Binder design against a Roadblock/LAMTOR2 domain-containing protein

This site mixes greasy side chains with acidic groups and exposed backbone. A binder must cover the nonpolar surface while compensating any polar group that it takes out of water. The target is a Roadblock/LAMTOR2 domain-containing protein, and the binder is an 85-residue minibinder.

Target sequence: MAKTMSEKLDNLLMELRQSMDGIEGAAIVSTDGLLIAADLSPDMNEDNVTAMAAVMLALCERASKELNRGEFQQLLARTPNGYVAFSYIGKDAVLTLITDQSVKLGLLLIKLRQYSKQLEELLVGSA

Starting binder: SLLEKLFSEKGNAVEIYEDEEDPNYVFFILRYKGRLIVRVKVPLKEAEELKEEIKEKIEEAKKKGWSEQKAMKAILKKILDYGEN

Structure prediction before any mutation:
Amino acid sequence: MAKTMSEKLDNLLMELRQSMDGIEGAAIVSTDGLLIAADLSPDMNEDNVTAMAAVMLALCERASKELNRGEFQQLLARTPNGYVAFSYIGKDAVLTLITDQSVKLGLLLIKLRQYSKQLEELLVGSA
Amino acid sequence: SLLEKLFSEKGNAVEIYEDEEDPNYVFFILRYKGRLIVRVKVPLKEAEELKEEIKEKIEEAKKKGWSEQKAMKAILKKILDYGEN
């Protein structure tokens, strides 16, 4: 029996979290803050994650346009406790990753790109 | 081609389209604030059941005074639970 879309999204987030040590939470959010899927630690507030993603993306989109850099694709925030990263899934959704400081930045960016492409195919374009 | 809109209001919608490549399926599209969130392939034989479940969630949301976001999240979950790729 074919797996549902819900199961496929959950499996992809689990695979992503298992693909490298240090990923503490993952979420797929629409650009307007609608949660599509999540695998977050219990101490992470789902509503805060979605709201912050929407605000940060809006600012980054404006900055990219004002500075003539083209369409915004990714944001990375480095903190003492790790990274908060956002990468577009197509035009209308965002992959959010929350990590500890042990992750290697290069690998994190590769994983963001790889999984954002897979998620786009799953959400809107698996013809 | 569009078969039906279950609702369409303020940029929020569920739209059902023919699968022109396979008549045994339809696509359910959810829009939130004007943006296409998902395009989900659903077996034709299950489409009527999914439509009724979405209508039930819309009525539940109205009765219980749910926020727009909570209502759309619940509808999205129903669509994702039926999707096949």

All structures and changes in binding described here are computed, not measured.

The binder approaches with its third and fourth strands, its second helix and its C-terminal tail. Across from them lie the target's N-terminal helix around M5, the stretch from S30 to I36, the strand residue D92, and the helix end from L122 to V124. Each trial edits the best design so far, called the baseline.

1. The edit is N85V, at the binder's C terminus. The asparagine rests against target M5 and makes hydrogen bonds involving K8 and the backbone of L122. Predicted binding by the variant surpasses that of the baseline, so the edit is carried forward. Valine lies against target M5 and K8, and its backbone pairs with that of K3. A small nonpolar group probably suits the methionine and the hydrocarbon part of the lysine better than an amide does.

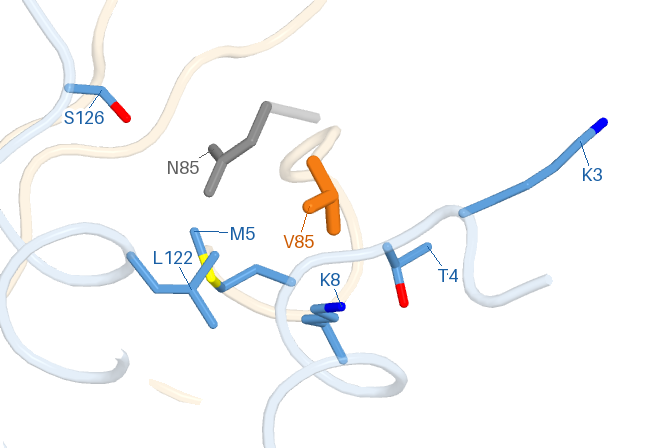
N85V beside target K3, M5, K8 and L122, with the old side chain gray, the new one orange and target residues blue. Dashes in these pictures mark polar contacts in a single prediction; the description keeps to bonds found in a majority of the models.

2. R35G, in the fourth strand, removes an arginine that hydrogen-bonds to target T31 and forms salt bridges with D32 and D92. The variant is predicted to bind more tightly than the baseline, and replaces it. Glycine only grazes target D92, but the backbone of binder L36 gains a hydrogen bond to that aspartate. Removing the side chain may let the strand settle closer, and exposed salt bridges are often worth little because water competes for both partners.

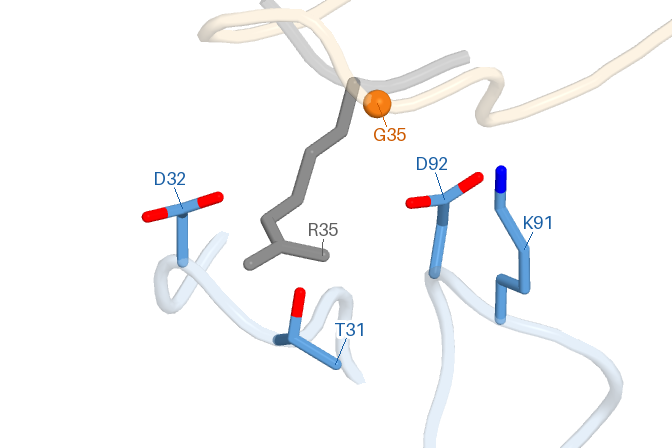
R35G with target T31, D32, K91 and D92.

3. L80M alters a second-helix leucine that contacts target M5, S6 and I36 and makes backbone hydrogen bonds with the first two. Given this edit, the model expects essentially unaltered binding, and the baseline stays. Methionine keeps those bonds, adds another to S6, and still lies against M5 and I36. The two similarly sized hydrophobes seem to do the same job.

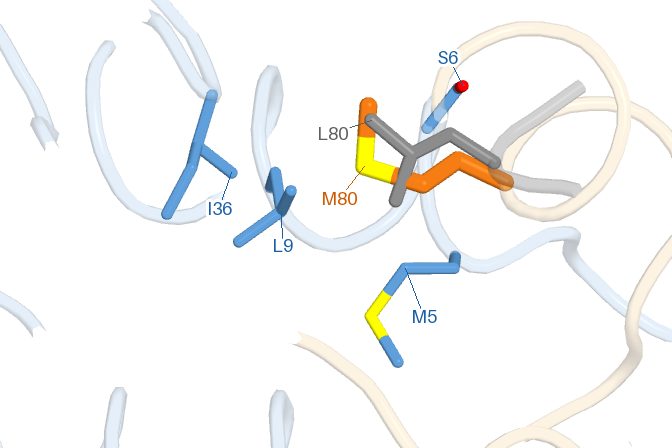
L80M with target M5, S6, L9 and I36.

4. Y32R replaces a third-strand tyrosine lying against target D32 and L34. Predicted binding trails that of the baseline by a wide margin. Arginine keeps both contacts and adds a salt bridge to D32, while binder M72 now touches target L34. The ion pair apparently cannot make up for losing a flat, rigid ring beside the leucine.

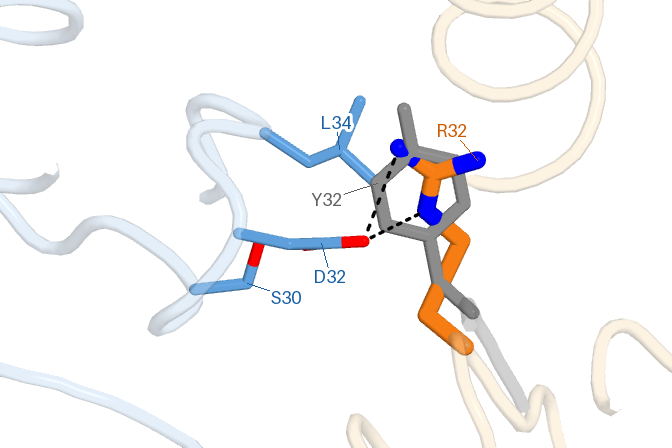
Y32R with target S30, D32 and L34.

5. V40I enlarges a fourth-strand valine that touches target M5. The variant is predicted to bind about as tightly as the baseline and is not adopted. Isoleucine meets the same methionine and nothing new, so its extra carbon seems to be tolerated but of little use.

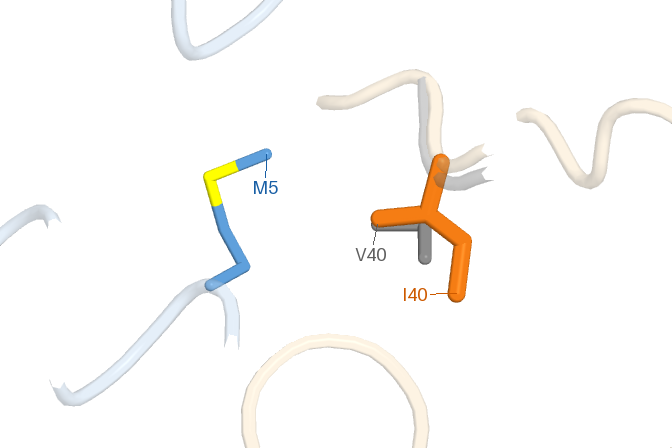
V40I with target M5.

6. Y32K puts lysine in place of the tyrosine against target D32 and L34. The model expects greatly diminished binding. Like arginine, lysine touches both residues and forms a salt bridge with D32. A flexible, charged chain is probably a poor cover for this patch, even with an acid available to pair with it.

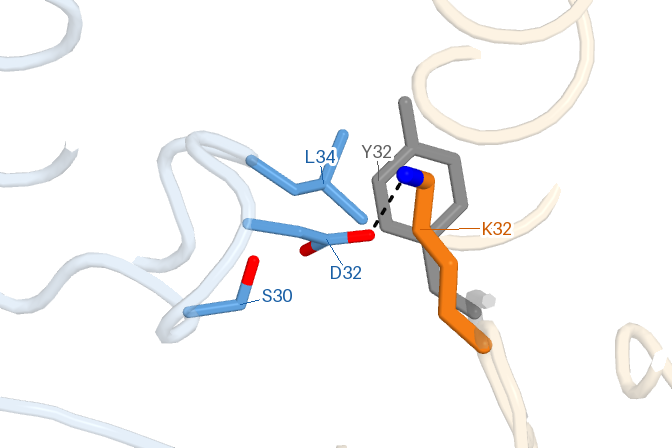
Y32K with target S30, D32 and L34.

7. L80F places a ring where the helix leucine meets target M5, S6 and I36. Predicted binding falls behind that of the baseline. Phenylalanine reaches further, to target L9 and L123, but loses the backbone bond with M5. Binder L76 also leaves target L34, and binder D81 loses its hydrogen bond to S6. The ring may nudge the helix out of place, which leucine and methionine avoid.

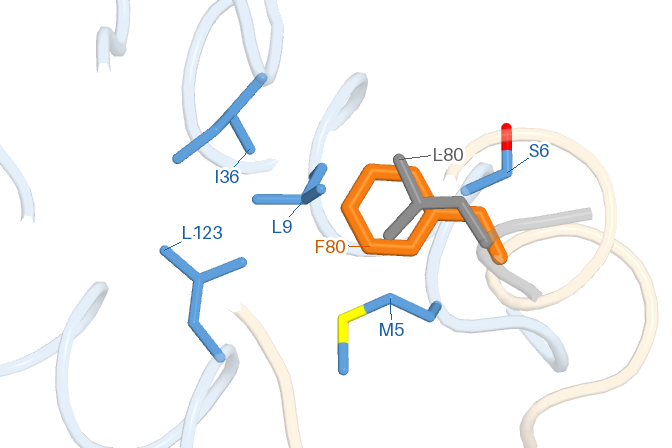
L80F with target M5, S6, L9, I36 and L123.

8. Y82N changes a second-helix tyrosine that only brushes target T4. The variant is predicted to bind less tightly than the baseline. Asparagine makes no lasting contact with the target, and so small a change at the interface hardly explains the result. Its low helix propensity could be a factor.

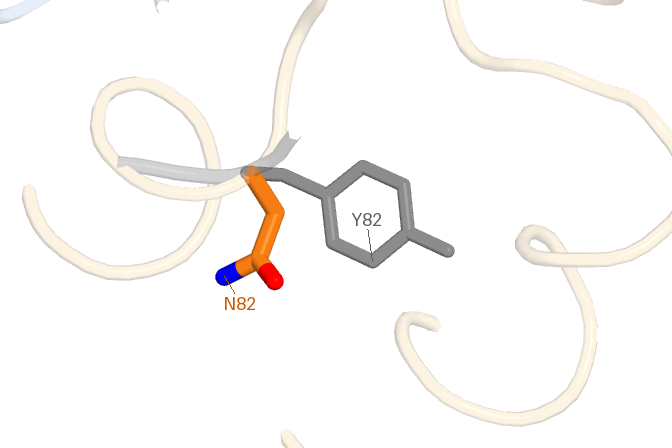
Y82N, with no target residue near enough to be drawn.

9. K33Y, R39F and L76F introduce aromatic rings together. Binder K33, in a loop, touches target D32; strand residue R39 pairs its backbone with target L123; and helix residue L76 covers target L34 and I36. The model expects greatly diminished binding. It cannot place this binder reliably, so the new contacts are unknown. Crowding is plausible, but no single edit can be blamed.

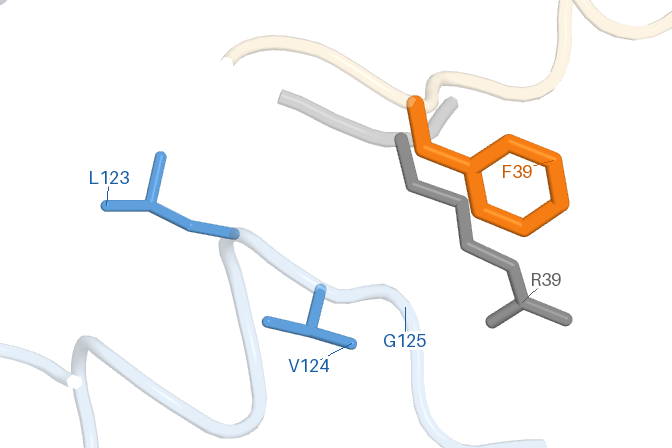
R39F with target L123, V124 and G125.

10. Y32A removes the ring that lies against target D32 and L34. Predicted binding trails that of the baseline. Alanine scarcely reaches D32 and no longer touches L34, though binder I37 picks up target S30. Lost packing is the likely cost. The penalty is smaller than for arginine or lysine, suggesting that their long, charged chains bring a cost of their own.

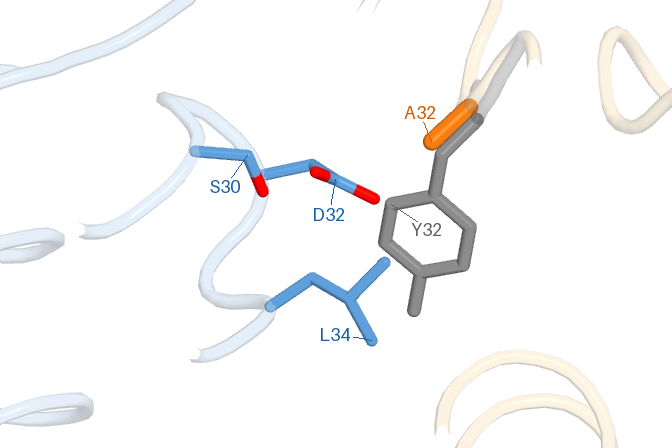
Y32A with target S30, D32 and L34.

11. D19N, L80M and Y82R are made together. Binder D19 sits in a loop with no lasting target contact, L80 meets target M5, S6 and I36, and Y82 brushes target T4. The variant is predicted to bind more tightly than the baseline, and all three edits are carried forward. Methionine behaves as in trial 3, while neither N19 nor R82 holds onto the target. Binder D81 gains a backbone hydrogen bond to target S6, and binder V85 reaches target L122. Since L80M alone was neutral, the other edits or the combination probably matter, perhaps through a more positive overall charge or a better-seated helix end.

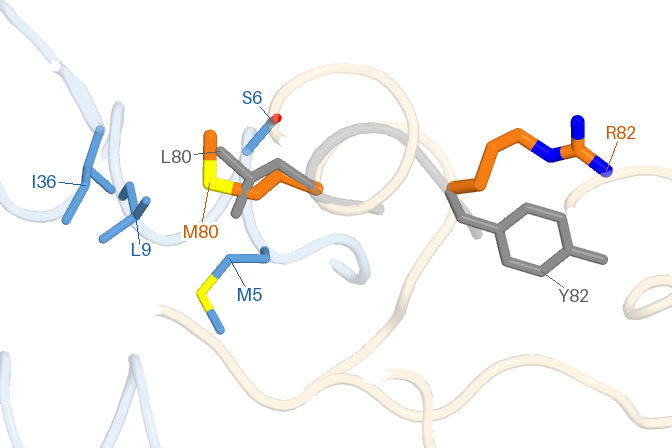
L80M and Y82R with target M5, S6, L9 and I36.

12. V38Y enlarges a fourth-strand valine that lightly touches target L123 and V124. The model expects greatly diminished binding and finds no trustworthy arrangement of the complex. There are thus no new contacts to interpret, although the position may simply lack room for a ring.

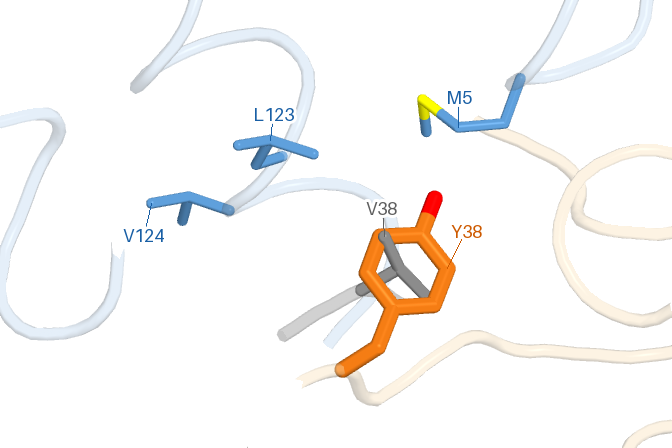
V38Y with target M5, L123 and V124.

13. V38P replaces the same valine, at the fringe of target L123 and V124. Predicted binding falls far short of the baseline's. Proline contacts L123, and binder R39 reaches target S126 and A127. However, binder L36 loses target D92 and V124, and binder I37 loses target I36. Proline has no backbone NH and fits strands poorly, so it probably distorts this one.

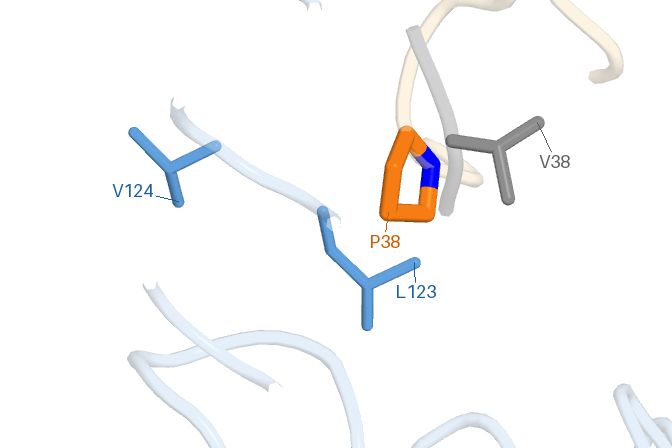
V38P with target L123 and V124.

14. Y32F removes only the hydroxyl from the tyrosine against target D32 and L34. The variant is predicted to bind far less tightly than the baseline, and its position on the target is uncertain. A ring alone is apparently not enough. The hydroxyl may matter, though the baseline shows no hydrogen bond from it to the target that would explain why.

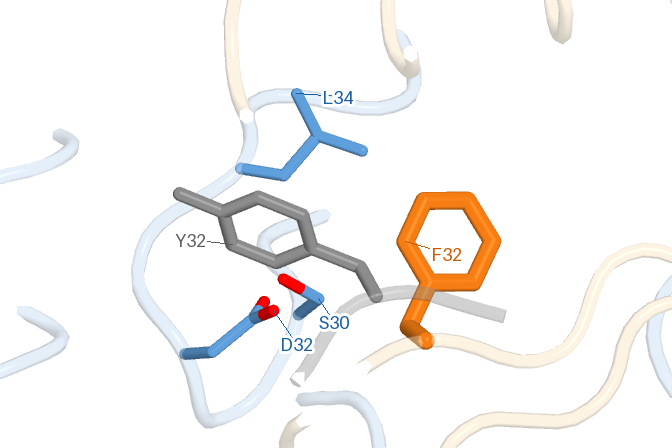
Y32F with target S30, D32 and L34.

15. This trial combines Y32H, L36Q and V85Y. Binder Y32 covers target D32 and L34, strand residue L36 touches target V124 and bonds through its backbone to D92, and V85 meets target K3, M5, K8 and L122. The model expects greatly diminished binding. Histidine retains only L34, glutamine gives up the D92 bond and most contact with V124, and binder K73 leaves target L35. The terminal tyrosine adds a hydrogen bond to the backbone of target A2. The losses along the strands may outweigh that gain, but the edits cannot be judged separately.

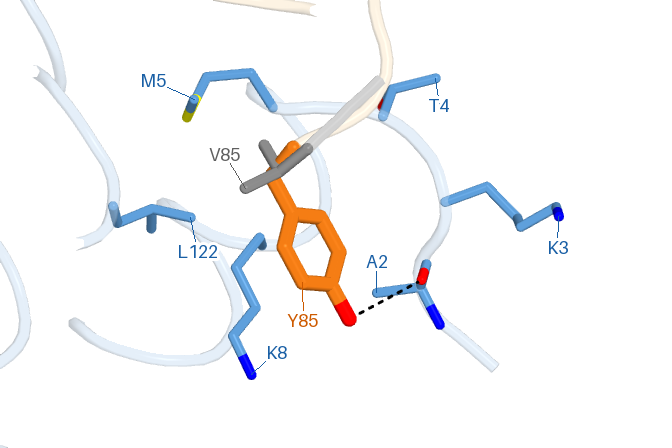
V85Y with target A2, K3, M5, K8 and L122.

16. I37L changes the branching of a fourth-strand isoleucine that rests on target I36. Predicted binding resembles that of the baseline, which is retained. Leucine contacts target S30 and D92 instead. A hydrophobe of this size can apparently sit in more than one way here.

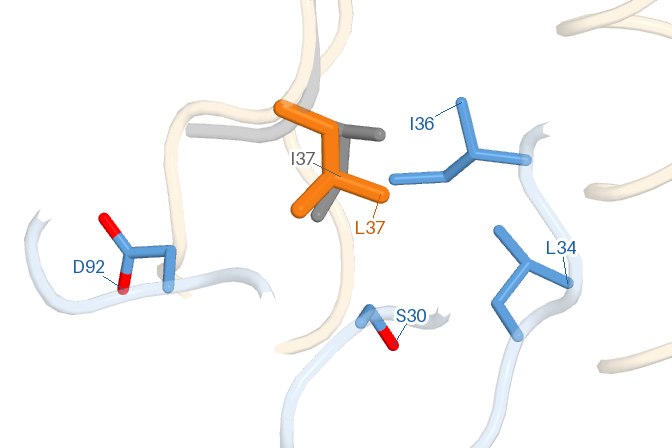
I37L with target S30, L34, I36 and D92.

17. Y32I, R39W and L76H are made together. Binder Y32 lies against target D32 and L34, R39 pairs with the backbone of target L123, and L76 covers target L34 and I36. The variant is predicted to bind far less tightly than the baseline, with no dependable model of its contacts. Losing the tyrosine could be enough, judging from the single edits there, so little can be concluded about the other two changes.

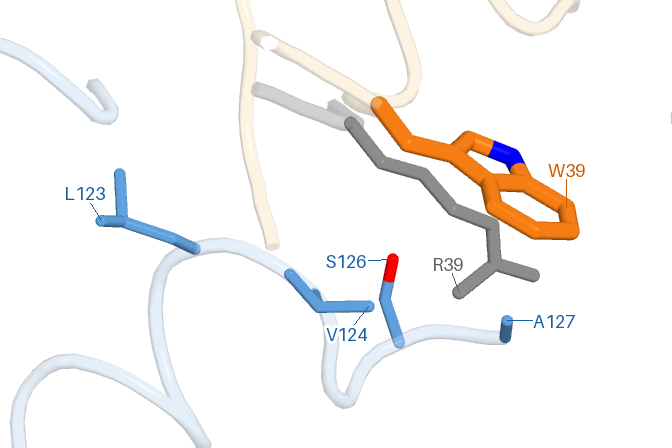
R39W with target L123, V124, S126 and A127.

18. I37N puts an amide in place of the isoleucine on target I36. The model expects greatly diminished binding. Asparagine only grazes target D92, binder L36 loses target D92 and V124, and binder R39 loses its backbone pairing with target L123. Since leucine was tolerated, nonpolar bulk here probably helps anchor the whole strand.

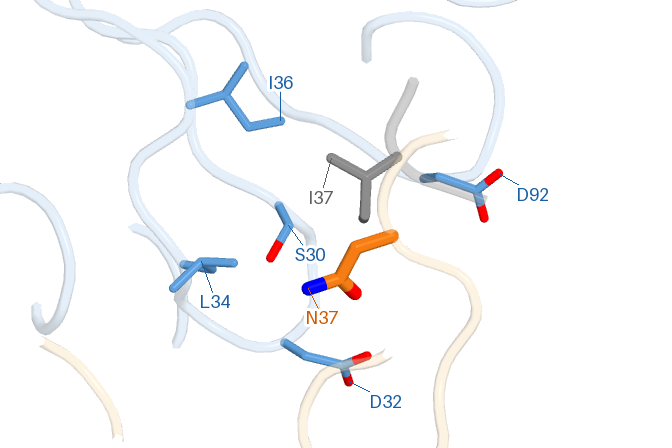
I37N with target S30, D32, L34, I36 and D92.

19. G35A, I37A and V40T all alter the fourth strand, where G35 grazes target D92, I37 rests on target I36, and V40 touches target M5. Predicted binding trails that of the baseline by a wide margin. All three new residues make only faint contacts. Binder L36 now leans on target D92 but loses its hydrogen bond there and its contact with V124. Reduced hydrophobic packing and a new methyl at position 35 could each contribute.

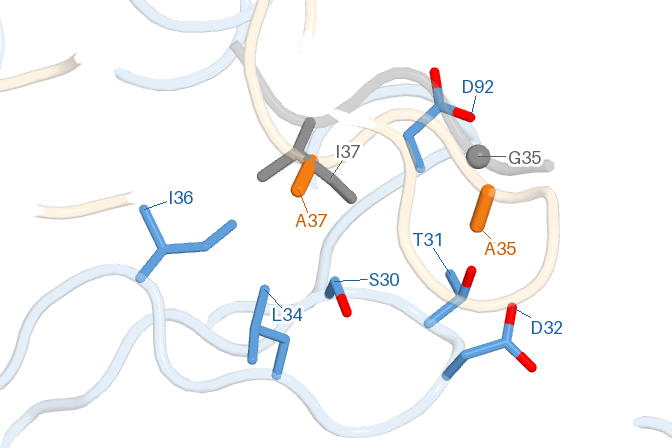
I37A and G35A with target S30, T31, D32, L34, I36 and D92.

The best design overall comes from trial 11 and carries D19N, R35G, L80M, Y82R and N85V. It is predicted to bind far better than the starting binder, and its interface is modelled with confidence.

Final binder: SLLEKLFSEKGNAVEIYENEEDPNYVFFILRYKGGLIVRVKVPLKEAEELKEEIKEKIEEAKKKGWSEQKAMKAILKKIMDRGEV

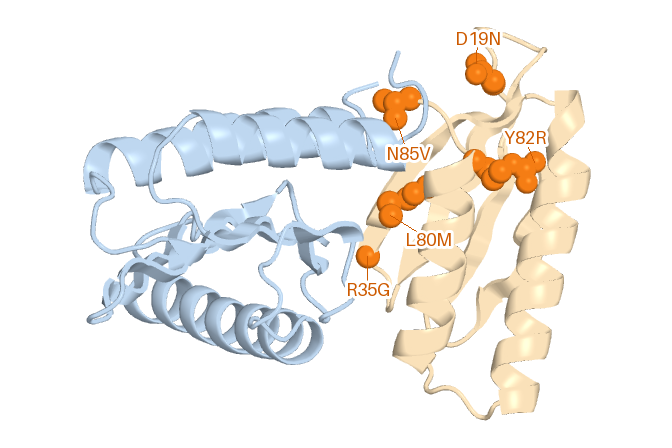
The final complex, with the target pale blue, the binder pale orange and side chains that differ from the start shown as orange spheres.

Against this target, the predictions favor moderate-sized hydrophobes supported by backbone hydrogen bonds. Target L34 and I36 are covered by binder Y32, I37 and L76. Position 32 prefers tyrosine to every substitute tried, while 37 accepts isoleucine or leucine. Around target M5, the favored residues are valine or isoleucine at binder position 40, leucine or methionine at 80, and valine at 85.

The fourth strand does best with glycine at 35 and valine at 38, with binder L36 bonded to target D92 and binder R39 paired with target L123. The final model also has salt bridges from binder K73 to target E46 and from binder E84 to target K3, though neither was tested directly.

The predictions argue against long positive side chains at binder position 32, asparagine at 37 or 82, proline or tyrosine at 38, and phenylalanine at 80. An added salt bridge or contact is poor compensation here if it displaces the tyrosine or unseats the neighboring backbone.